The surface we are looking at runs along a helix of the target and onto the neighbouring loops and strands, mixing hydrophobic side chains with charged ones. It belongs to the C-terminal domain of a transcriptional regulatory protein from Eubacteriales.

Here is the target: MAILRRVYSPPRQAQLPVFRLGKRVIDLEGSLVRHESAEYPLTAKEHALLLKLYENRNRIVTSDALCQAAWNDDYYGYENTLMVHIRRIREKIEDDPSSPEYLLTVRGLGYKLIVRE

And here is our starting point, an 85-residue minibinder: QNNFPFSDEDFDFLKDEKSILYFLDDILASMIGGISGLMYAIIRYFEKNNIKFSEKIYEKMKKVFRYGGVEISEYYEDIMKRLLQ

The two are predicted to dock like this:
Amino acid sequence: MAILRRVYSPPRQAQLPVFRLGKRVIDLEGSLVRHESAEYPLTAKEHALLLKLYENRNRIVTSDALCQAAWNDDYYGYENTLMVHIRRIREKIEDDPSSPEYLLTVRGLGYKLIVRE
Amino acid sequence: QNNFPFSDEDFDFLKDEKSILYFLDDILASMIGGISGLMYAIIRYFEKNNIKFSEKIYEKMKKVFRYGGVEISEYYEDIMKRLLQ
Repeated sequence: MAILRRVYSPPRQAQLPVFRLGKRVIDLEGSLVRHESAEYPLTAKEHALLLKLYENRNRIVTSDALCQAAWNDDYYGYENTLMVHIRRIREKIEDDPSSPEYLLTVRGLGYKLIVRE
Repeated sequence: QNNFPFSDEDFDFLKDEKSILYFLDDILASMIGGISGLMYAIIRYFEKNNIKFSEKIYEKMKKVFRYGGVEISEYYEDIMKRLLQ
């Protein structure tokens, strides 16, 4: 029951989303992915990227917008590191990261997180 | 001035033909510049871990360089040829 993040997060962010992707629970309040009996911590970059994708779920988020969300400051050409971070997120949220169902690449534009209700 | 502070753990998903081909396709789909640093990091990872690969993967890596408008350095191309199976 004591899942409060009071020590590690600003109070204002206590309303961060918790959502499902198939059998997985993506807990952005706790910054982790739950699957079966396991928990997989998210890095700060993975958290920021997933939050941006979730806020725009089911819509395309451009690579530039994702880079801004994760690296904030003048992100000049860090798009190549984005691809590695996206793959690492897929390792945590997809049954098969090489055949993703939820975090999709949109050719020439960016990425889309599919969230079904 | 490349910001590629990658460790071997960052690339441990590149462990079979499917994962390698998919990631190379994902790079191609991104259509961004500055991919030479990422590709060289991947090639060094393959060399360090003696990861051999098919001609299909070799040709796709060359396609990534061509699409990015970058000539592969002779040093890295020689590494790729040694790892070609």

Nothing here has been assayed; every structure and every effect on binding is a model's prediction. We make each swap in the binder and compare each variant with the parent sequence, meaning the best design so far.

## Position 26 to glycine

We begin with p.Asp26Gly. This aspartate, in the binder's first helix, forms a salt bridge with the target's Arg90 and a hydrogen bond with its Thr105. The variant is predicted to engage the target far less tightly than the parent sequence, and it cannot be placed reliably. Glycine removes the carboxylate and tends to loosen helices, and either could explain the loss.

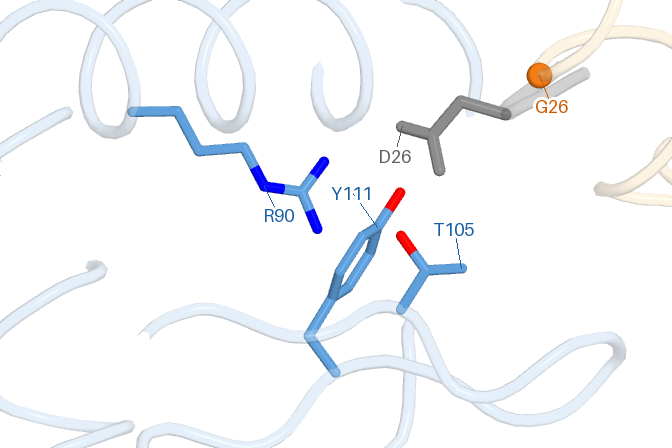
Here is p.Asp26Gly near the target's Arg90, Thr105 and Tyr111, with the old side chain gray, the new one orange and target residues blue. Only one of the repeated predictions is pictured each time, with dashes for its possible hydrogen bonds; the text counts only contacts that most of the models share.

## Positions 3 and 23

Next comes p.Asn3Ser + p.Phe23Leu. The binder's Asn3 has no lasting contact, while its Phe23, in the first helix, rests against the target's Met83, Val84 and Arg87. We annotate the pair as strongly affinity-reducing in the prediction. No dependable complex emerges. Leucine may cover that patch less well than a flat ring, though we cannot separate the swaps.

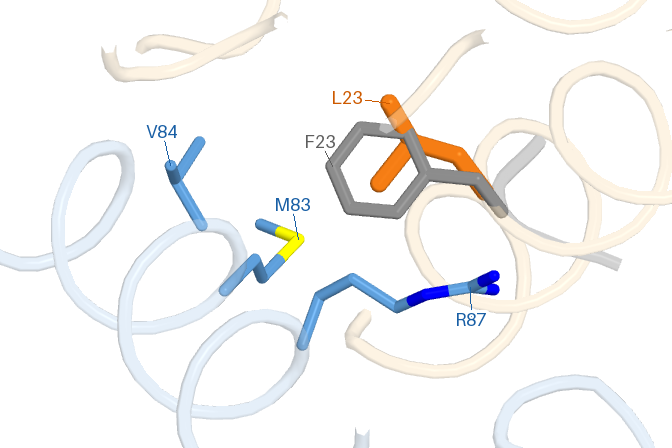
The p.Phe23Leu swap appears beside the target's Met83, Val84 and Arg87.

## Positions 30 and 75

Now take p.Ser30Met + p.Tyr75Glu. The binder's Ser30, in the first helix, touches the target's Met83; its Tyr75, in the fourth, is off the interface. The computed verdict is stabilizing for binding, so this becomes the parent sequence.

Met30 keeps that contact and reaches the target's Thr105, Gly110 and Tyr111, while the binder's Phe13 gains contact with the target's Glu91. Glu75 makes no steady contact. A long, flexible hydrophobic chain plausibly fills space that serine left open, but neither swap is tested alone.

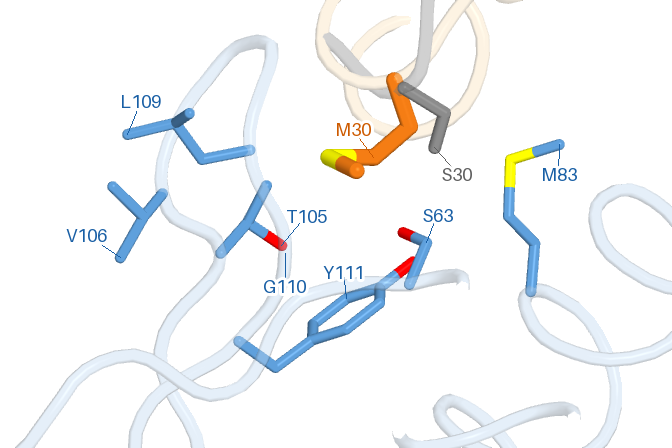
We see p.Ser30Met among the target's Met83, Thr105, Gly110 and Tyr111.

## Positions 29 and 38

Consider p.Ala29Asp + p.Leu38His. The binder's Ala29, in the first helix, lies against the target's Arg107 and shares a backbone hydrogen bond with its Gly108. Leu38, in the binder's second helix, leans on the target's Asn80. This mutant should bind far less avidly than the parent sequence, and its position on the target is uncertain. Both swaps put polar groups at nonpolar contact points, so either could be responsible.

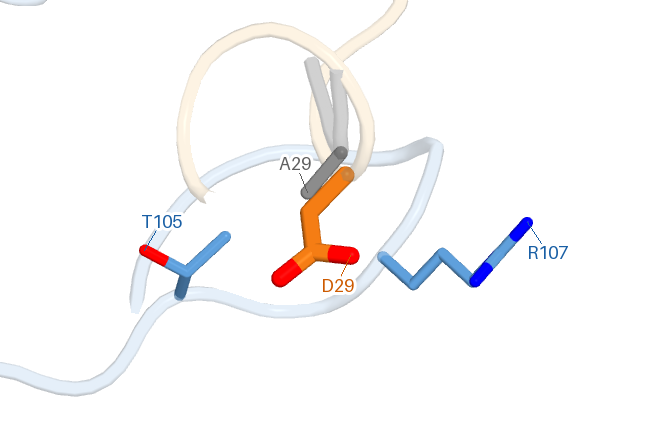
The p.Ala29Asp swap is drawn with the target's Thr105 and Arg107.

## Positions 19 and 23

In p.Ser19Asn + p.Phe23Leu, we change a first-helix serine that only grazes the target's Arg87 and Ser98, along with the ring covering its Met83, Val84 and Arg87. If the binder takes on both, its engagement will likely be severely impaired. Again there is no trustworthy placement. Leu23 is common to both affected pairs, which casts suspicion on it without isolating it.

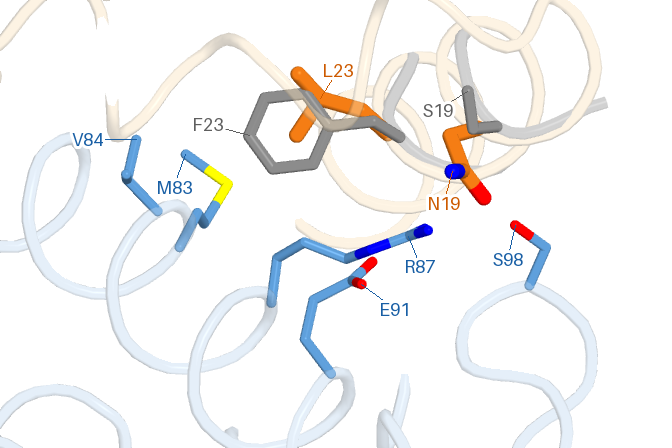
With the variant laid onto the earlier pose, p.Ser19Asn + p.Phe23Leu appears near the target's Met83, Val84, Arg87 and Ser98.

## Position 22 to serine

We turn to p.Tyr22Ser. This first-helix tyrosine sits against Ser98 and Pro100 in a target loop. The variant is predicted to engage the target more tightly than the parent sequence, and we carry it forward.

Ser22 still touches the target's Ser98 and now hydrogen-bonds to both it and Arg87. A small hydroxyl side chain seems to suit this polar spot better than a bulky ring, even though the binder's Asp26 loses its hydrogen bond to the target's Thr105.

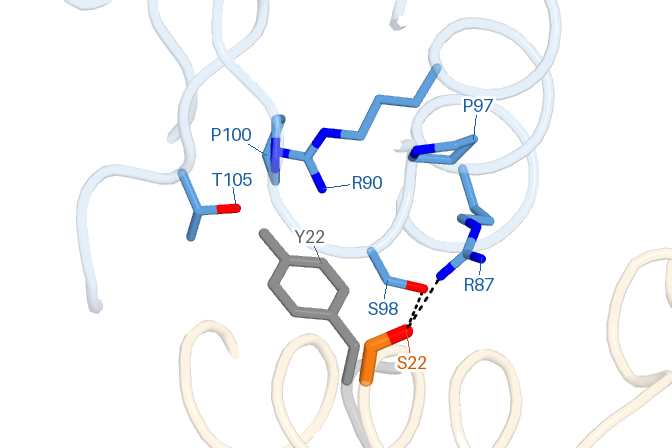
Here p.Tyr22Ser is shown with the target's Arg87, Ser98 and Pro100.

## Position 2

With p.Asn2Trp, we change a residue in the binder's opening loop that has no stable contact with the target. The predicted annotation is affinity-neutral, and the parent sequence stays. Tryptophan finds no lasting partner either, so its large surface presumably adds nothing to the interface.

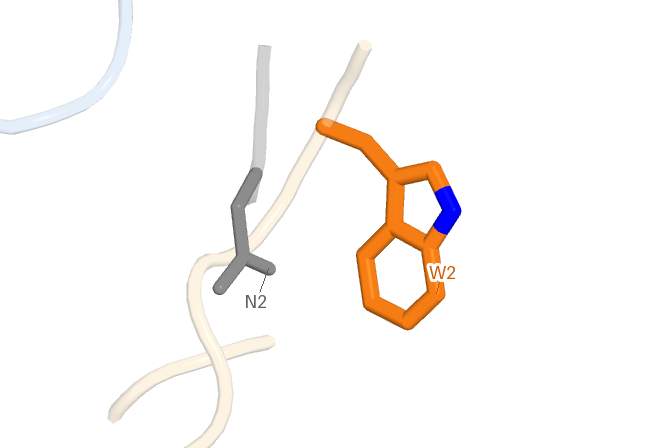
The old binder is laid onto the new pose for p.Asn2Trp, with no target residue close enough to draw.

## Position 26 to glutamate

Next is p.Asp26Glu, where the binder's aspartate now has just its salt bridge to the target's Arg90. The modelled verdict is stabilizing for binding, giving us a new parent sequence.

Glu26 keeps the bridge, hydrogen-bonds to the target's Thr105 and Tyr111, and lies against its Met83 and Thr105. The charge is unchanged, so the likely benefit is reach: an extra methylene lets the carboxylate meet both hydroxyls while staying with the arginine.

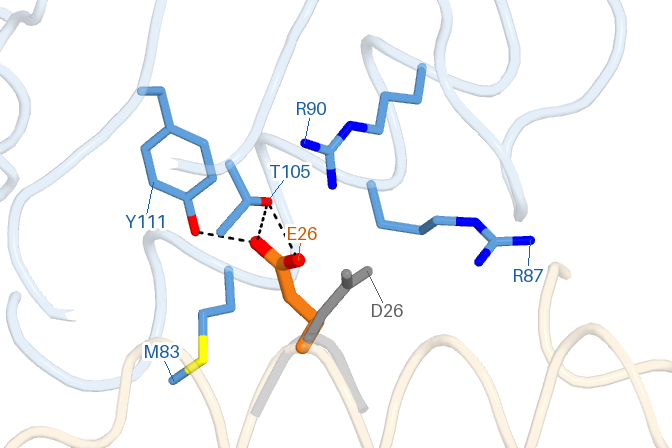
The p.Asp26Glu swap sits among the target's Met83, Arg90, Thr105 and Tyr111.

## Position 11

Now p.Phe11Tyr changes a binder loop residue that just brushes the target's Val84. This mutant should bind about as avidly as the parent sequence, which we keep. Tyrosine makes the same glancing contact, and the binder's Phe6 picks up the target's His85. An added hydroxyl apparently matters little at this edge.

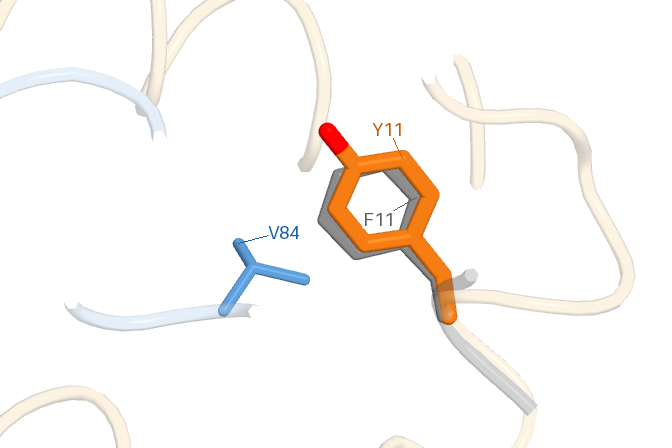
We see p.Phe11Tyr next to the target's Val84.

## Position 26 to serine

The p.Glu26Ser swap replaces the glutamate linking the binder to the target's Met83, Arg90, Thr105 and Tyr111. With this change, engagement will likely be greatly impaired. The model cannot settle on a bound arrangement. Serine is short and uncharged, and together with the glycine result, this suggests that the position needs an acid able to reach the target's Arg90.

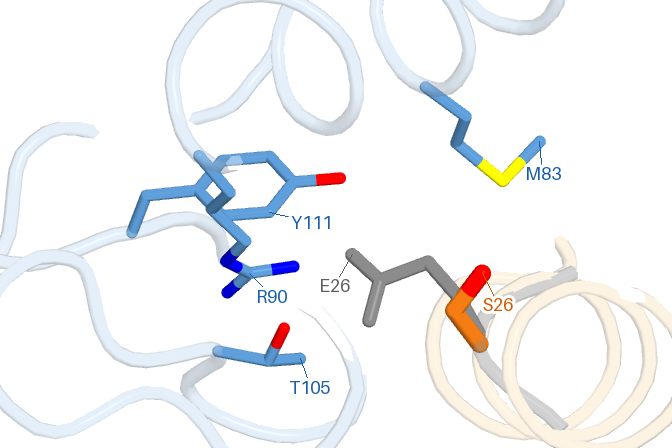
Here p.Glu26Ser is drawn with the target's Met83, Arg90, Thr105 and Tyr111.

## Position 19

Take p.Ser19Asp, at the binder serine that lightly touches the target's Arg87 and Ser98. The variant is predicted to engage the target less tightly than the parent sequence.

Yet Asp19 forms a salt bridge with that arginine and a hydrogen bond with that serine, while the binder's Phe13 loses contact with the target's Arg88. Perhaps the new bonds do not repay that loss and the cost of stripping water from a charge; the contacts alone do not settle it.

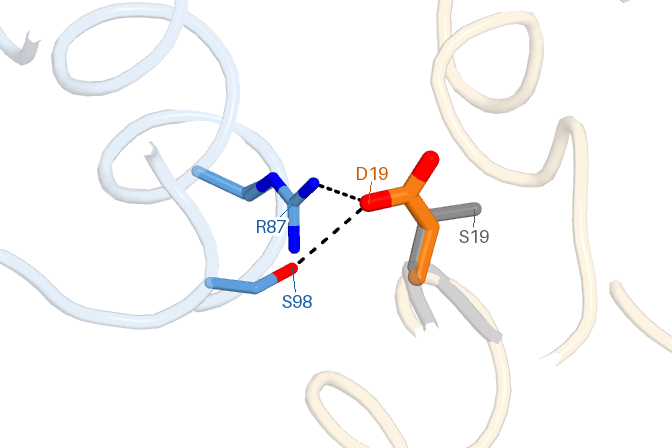
The p.Ser19Asp swap appears with the target's Arg87 and Ser98.

## Positions 13 and 19

We come to p.Phe13His + p.Ser19Trp. The binder's Phe13, in a loop, lies against the target's Arg87, Arg88 and Glu91, with Ser19 at the fringe of the interface. The computed annotation is strongly affinity-reducing, and no reliable complex forms in the model. Histidine may cover the nonpolar stems of those side chains poorly, or tryptophan may crowd the site; we cannot tell which.

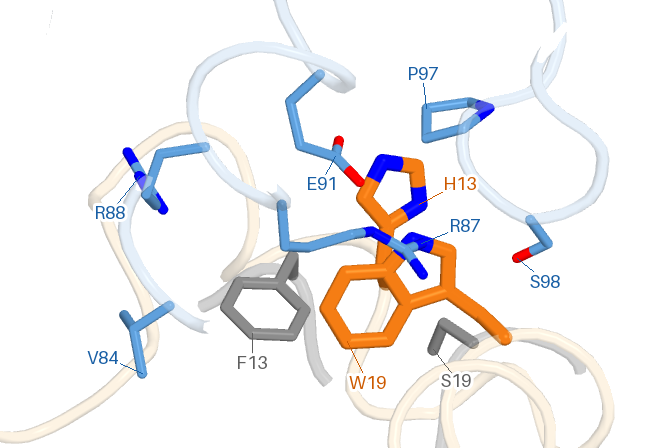
Laid onto the earlier pose, p.Phe13His + p.Ser19Trp is shown near the target's Arg87, Arg88, Glu91 and Ser98.

## Positions 29 and 57

Next we have p.Ala29Glu + p.Ile57Val. The binder's Ala29 meets the target's Arg107 and Gly108, while its Ile57, in the third helix, is outside the interface. The predicted verdict is strongly destabilizing for binding.

Glu29 retains both contacts and adds the target's Thr105, but forms no salt bridge. The binder's Ile32 gains the target's Met83, and its Met30 loses a contact it had acquired with the target's Arg107. These shifts hardly explain so large a drop. An unpaired charge could contribute, as could an effect of valine on the binder's fold.

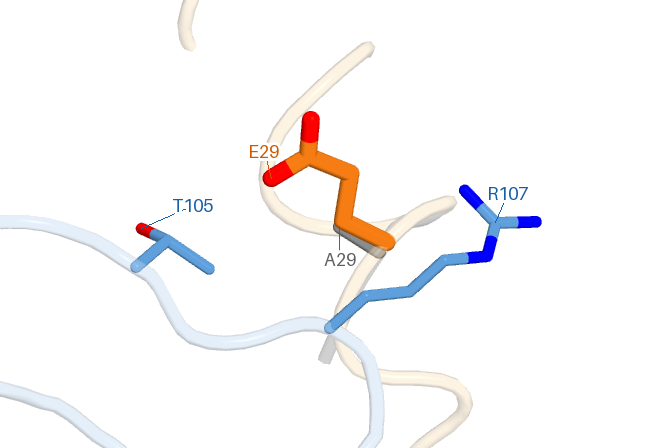
We see p.Ala29Glu beside the target's Thr105 and Arg107.

## Position 22 to glycine

Consider p.Ser22Gly, where the binder's serine hydrogen-bonds to the target's Arg87 and Ser98. This mutant should bind less avidly than the parent sequence.

Gly22 only skims the target's Ser98. The binder's Met30 also loses the target's Arg107, while its Ile32 gains the target's Asn80. So serine's advantage over tyrosine is probably more than small size: its hydroxyl appears to matter, although glycine may also weaken the helix.

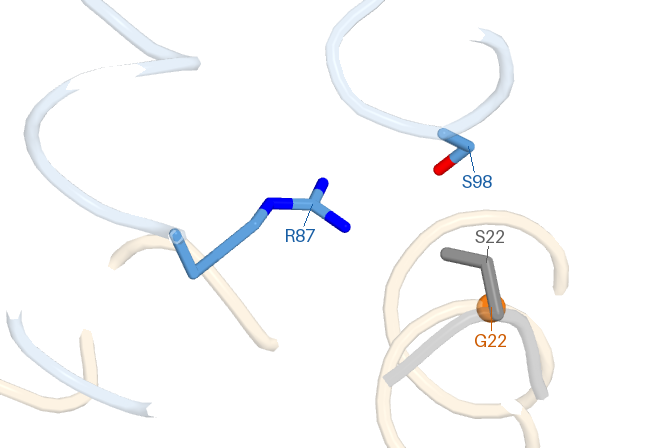
Here p.Ser22Gly is shown with the target's Arg87 and Ser98.

## Positions 3 and 22

Now p.Asn3Pro + p.Ser22Gly alters both a binder loop residue without a steady partner and that same hydrogen-bonding serine. If the binder takes on this pair, its engagement will likely be impaired. Pro3 settles against the target's Tyr78, but Gly22 again lacks the hydrogen bonds. The outcome resembles glycine alone, so the proline contact seems not to compensate.

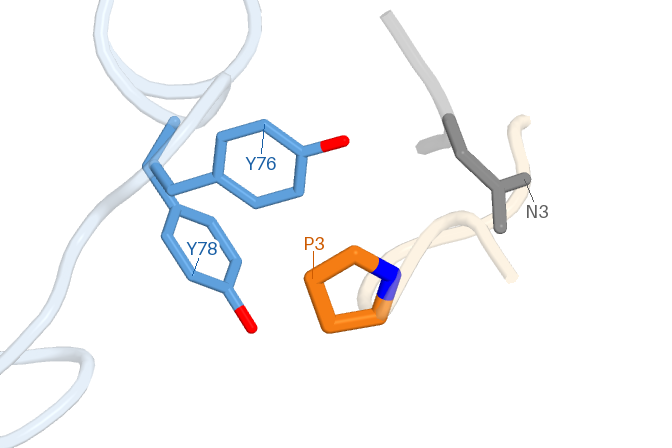
With the old binder laid onto the new pose, p.Asn3Pro appears near the target's Tyr76 and Tyr78.

## Positions 12 and 30

In p.Asp12Glu + p.Met30Arg, the binder's loop aspartate starts out salt-bridged to the target's Arg88, and its methionine nestles among the target's Met83, Thr105, Arg107, Gly110 and Tyr111. The variant is predicted to engage the target far less tightly than the parent sequence, and where it would sit is unclear. Burying a positive charge near the target's arginines looks costly, though the longer acid may share the blame.

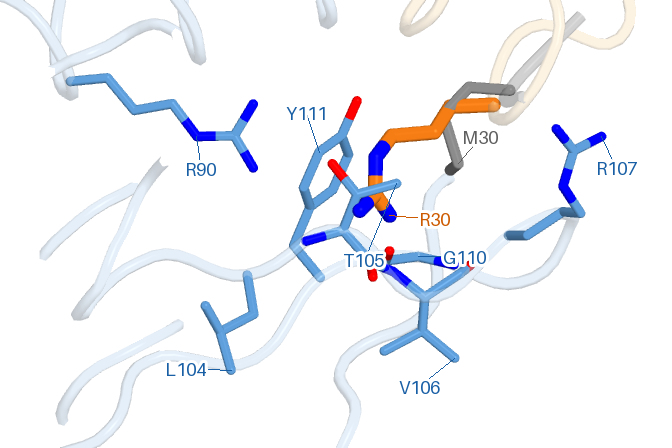
On the earlier pose, p.Met30Arg is drawn among the target's Arg90, Thr105, Arg107, Gly110 and Tyr111.

## Position 38

Here p.Leu38His comes alone, replacing the binder leucine that leans on the target's Asn80. Its modelled annotation is strongly affinity-reducing.

His38 hydrogen-bonds to the backbone of that asparagine and touches both it and the target's Met83. Elsewhere, the binder's Phe6, Phe13 and Phe23 lose contact with the target's Val84, Arg88 and Arg87, respectively. A local bond seems to come at the expense of the wider fit. This swap could also account for the earlier result with p.Ala29Asp + p.Leu38His, leaving the aspartate's own effect unknown.

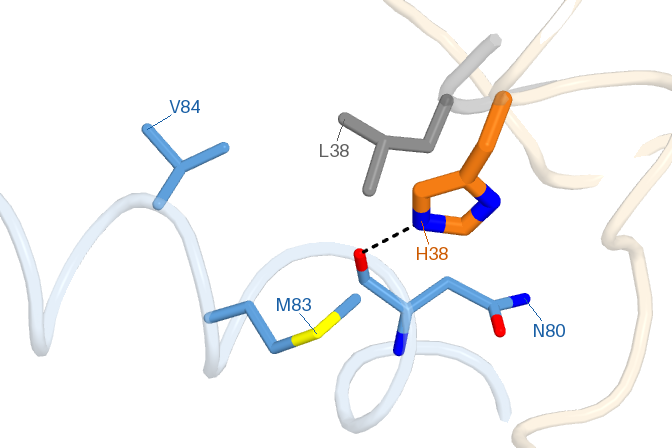
The p.Leu38His swap is shown with the target's Asn80, Met83 and Val84.

## What this surface asks for

The best design overall carries p.Tyr22Ser + p.Asp26Glu + p.Ser30Met + p.Tyr75Glu, and is predicted to bind far better than the start, with a confidently modelled interface.

Its sequence is: QNNFPFSDEDFDFLKDEKSILSFLDEILAMMIGGISGLMYAIIRYFEKNNIKFSEKIYEKMKKVFRYGGVEISEEYEDIMKRLLQ

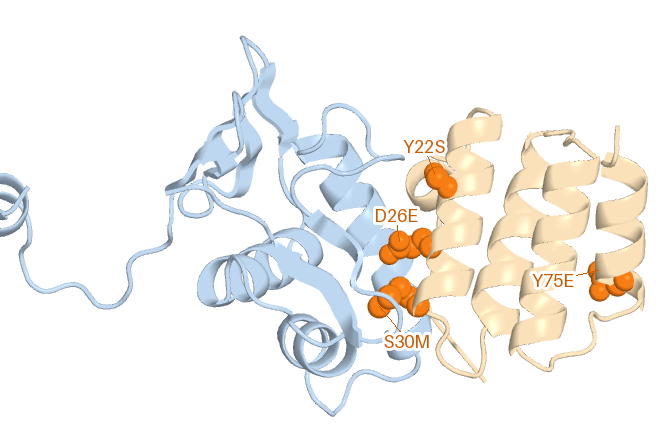
The whole final complex shows the target in pale blue and the binder in pale orange, with orange spheres marking side chains that differ from the start.

The predictions favor a binder whose first helix carries most of the interface. They most clearly favor glutamate at binder position 26, reaching the target's Arg90, Thr105 and Tyr111, and serine at 22, bonding to its Arg87 and Ser98. Leucine is preferred over histidine at binder position 38, beside the target's Asn80.

With less certainty, since these swaps came in pairs, they favor methionine at binder position 30, between the target's Met83 and Tyr111, alanine at 29 against its Arg107, and phenylalanines at 13 and 23 along its helix. The binder's Asp12 and Lys18 supply modelled salt bridges to the target's Arg88 and Asp96, though neither is tested alone.

The predictions discourage removing the binder's acid at 26, placing glycine at 22 or aspartate at 19, and probably introducing charge at 29 or 30. Above all, they favor judging a new salt bridge or hydrogen bond by what happens to the rest of the interface.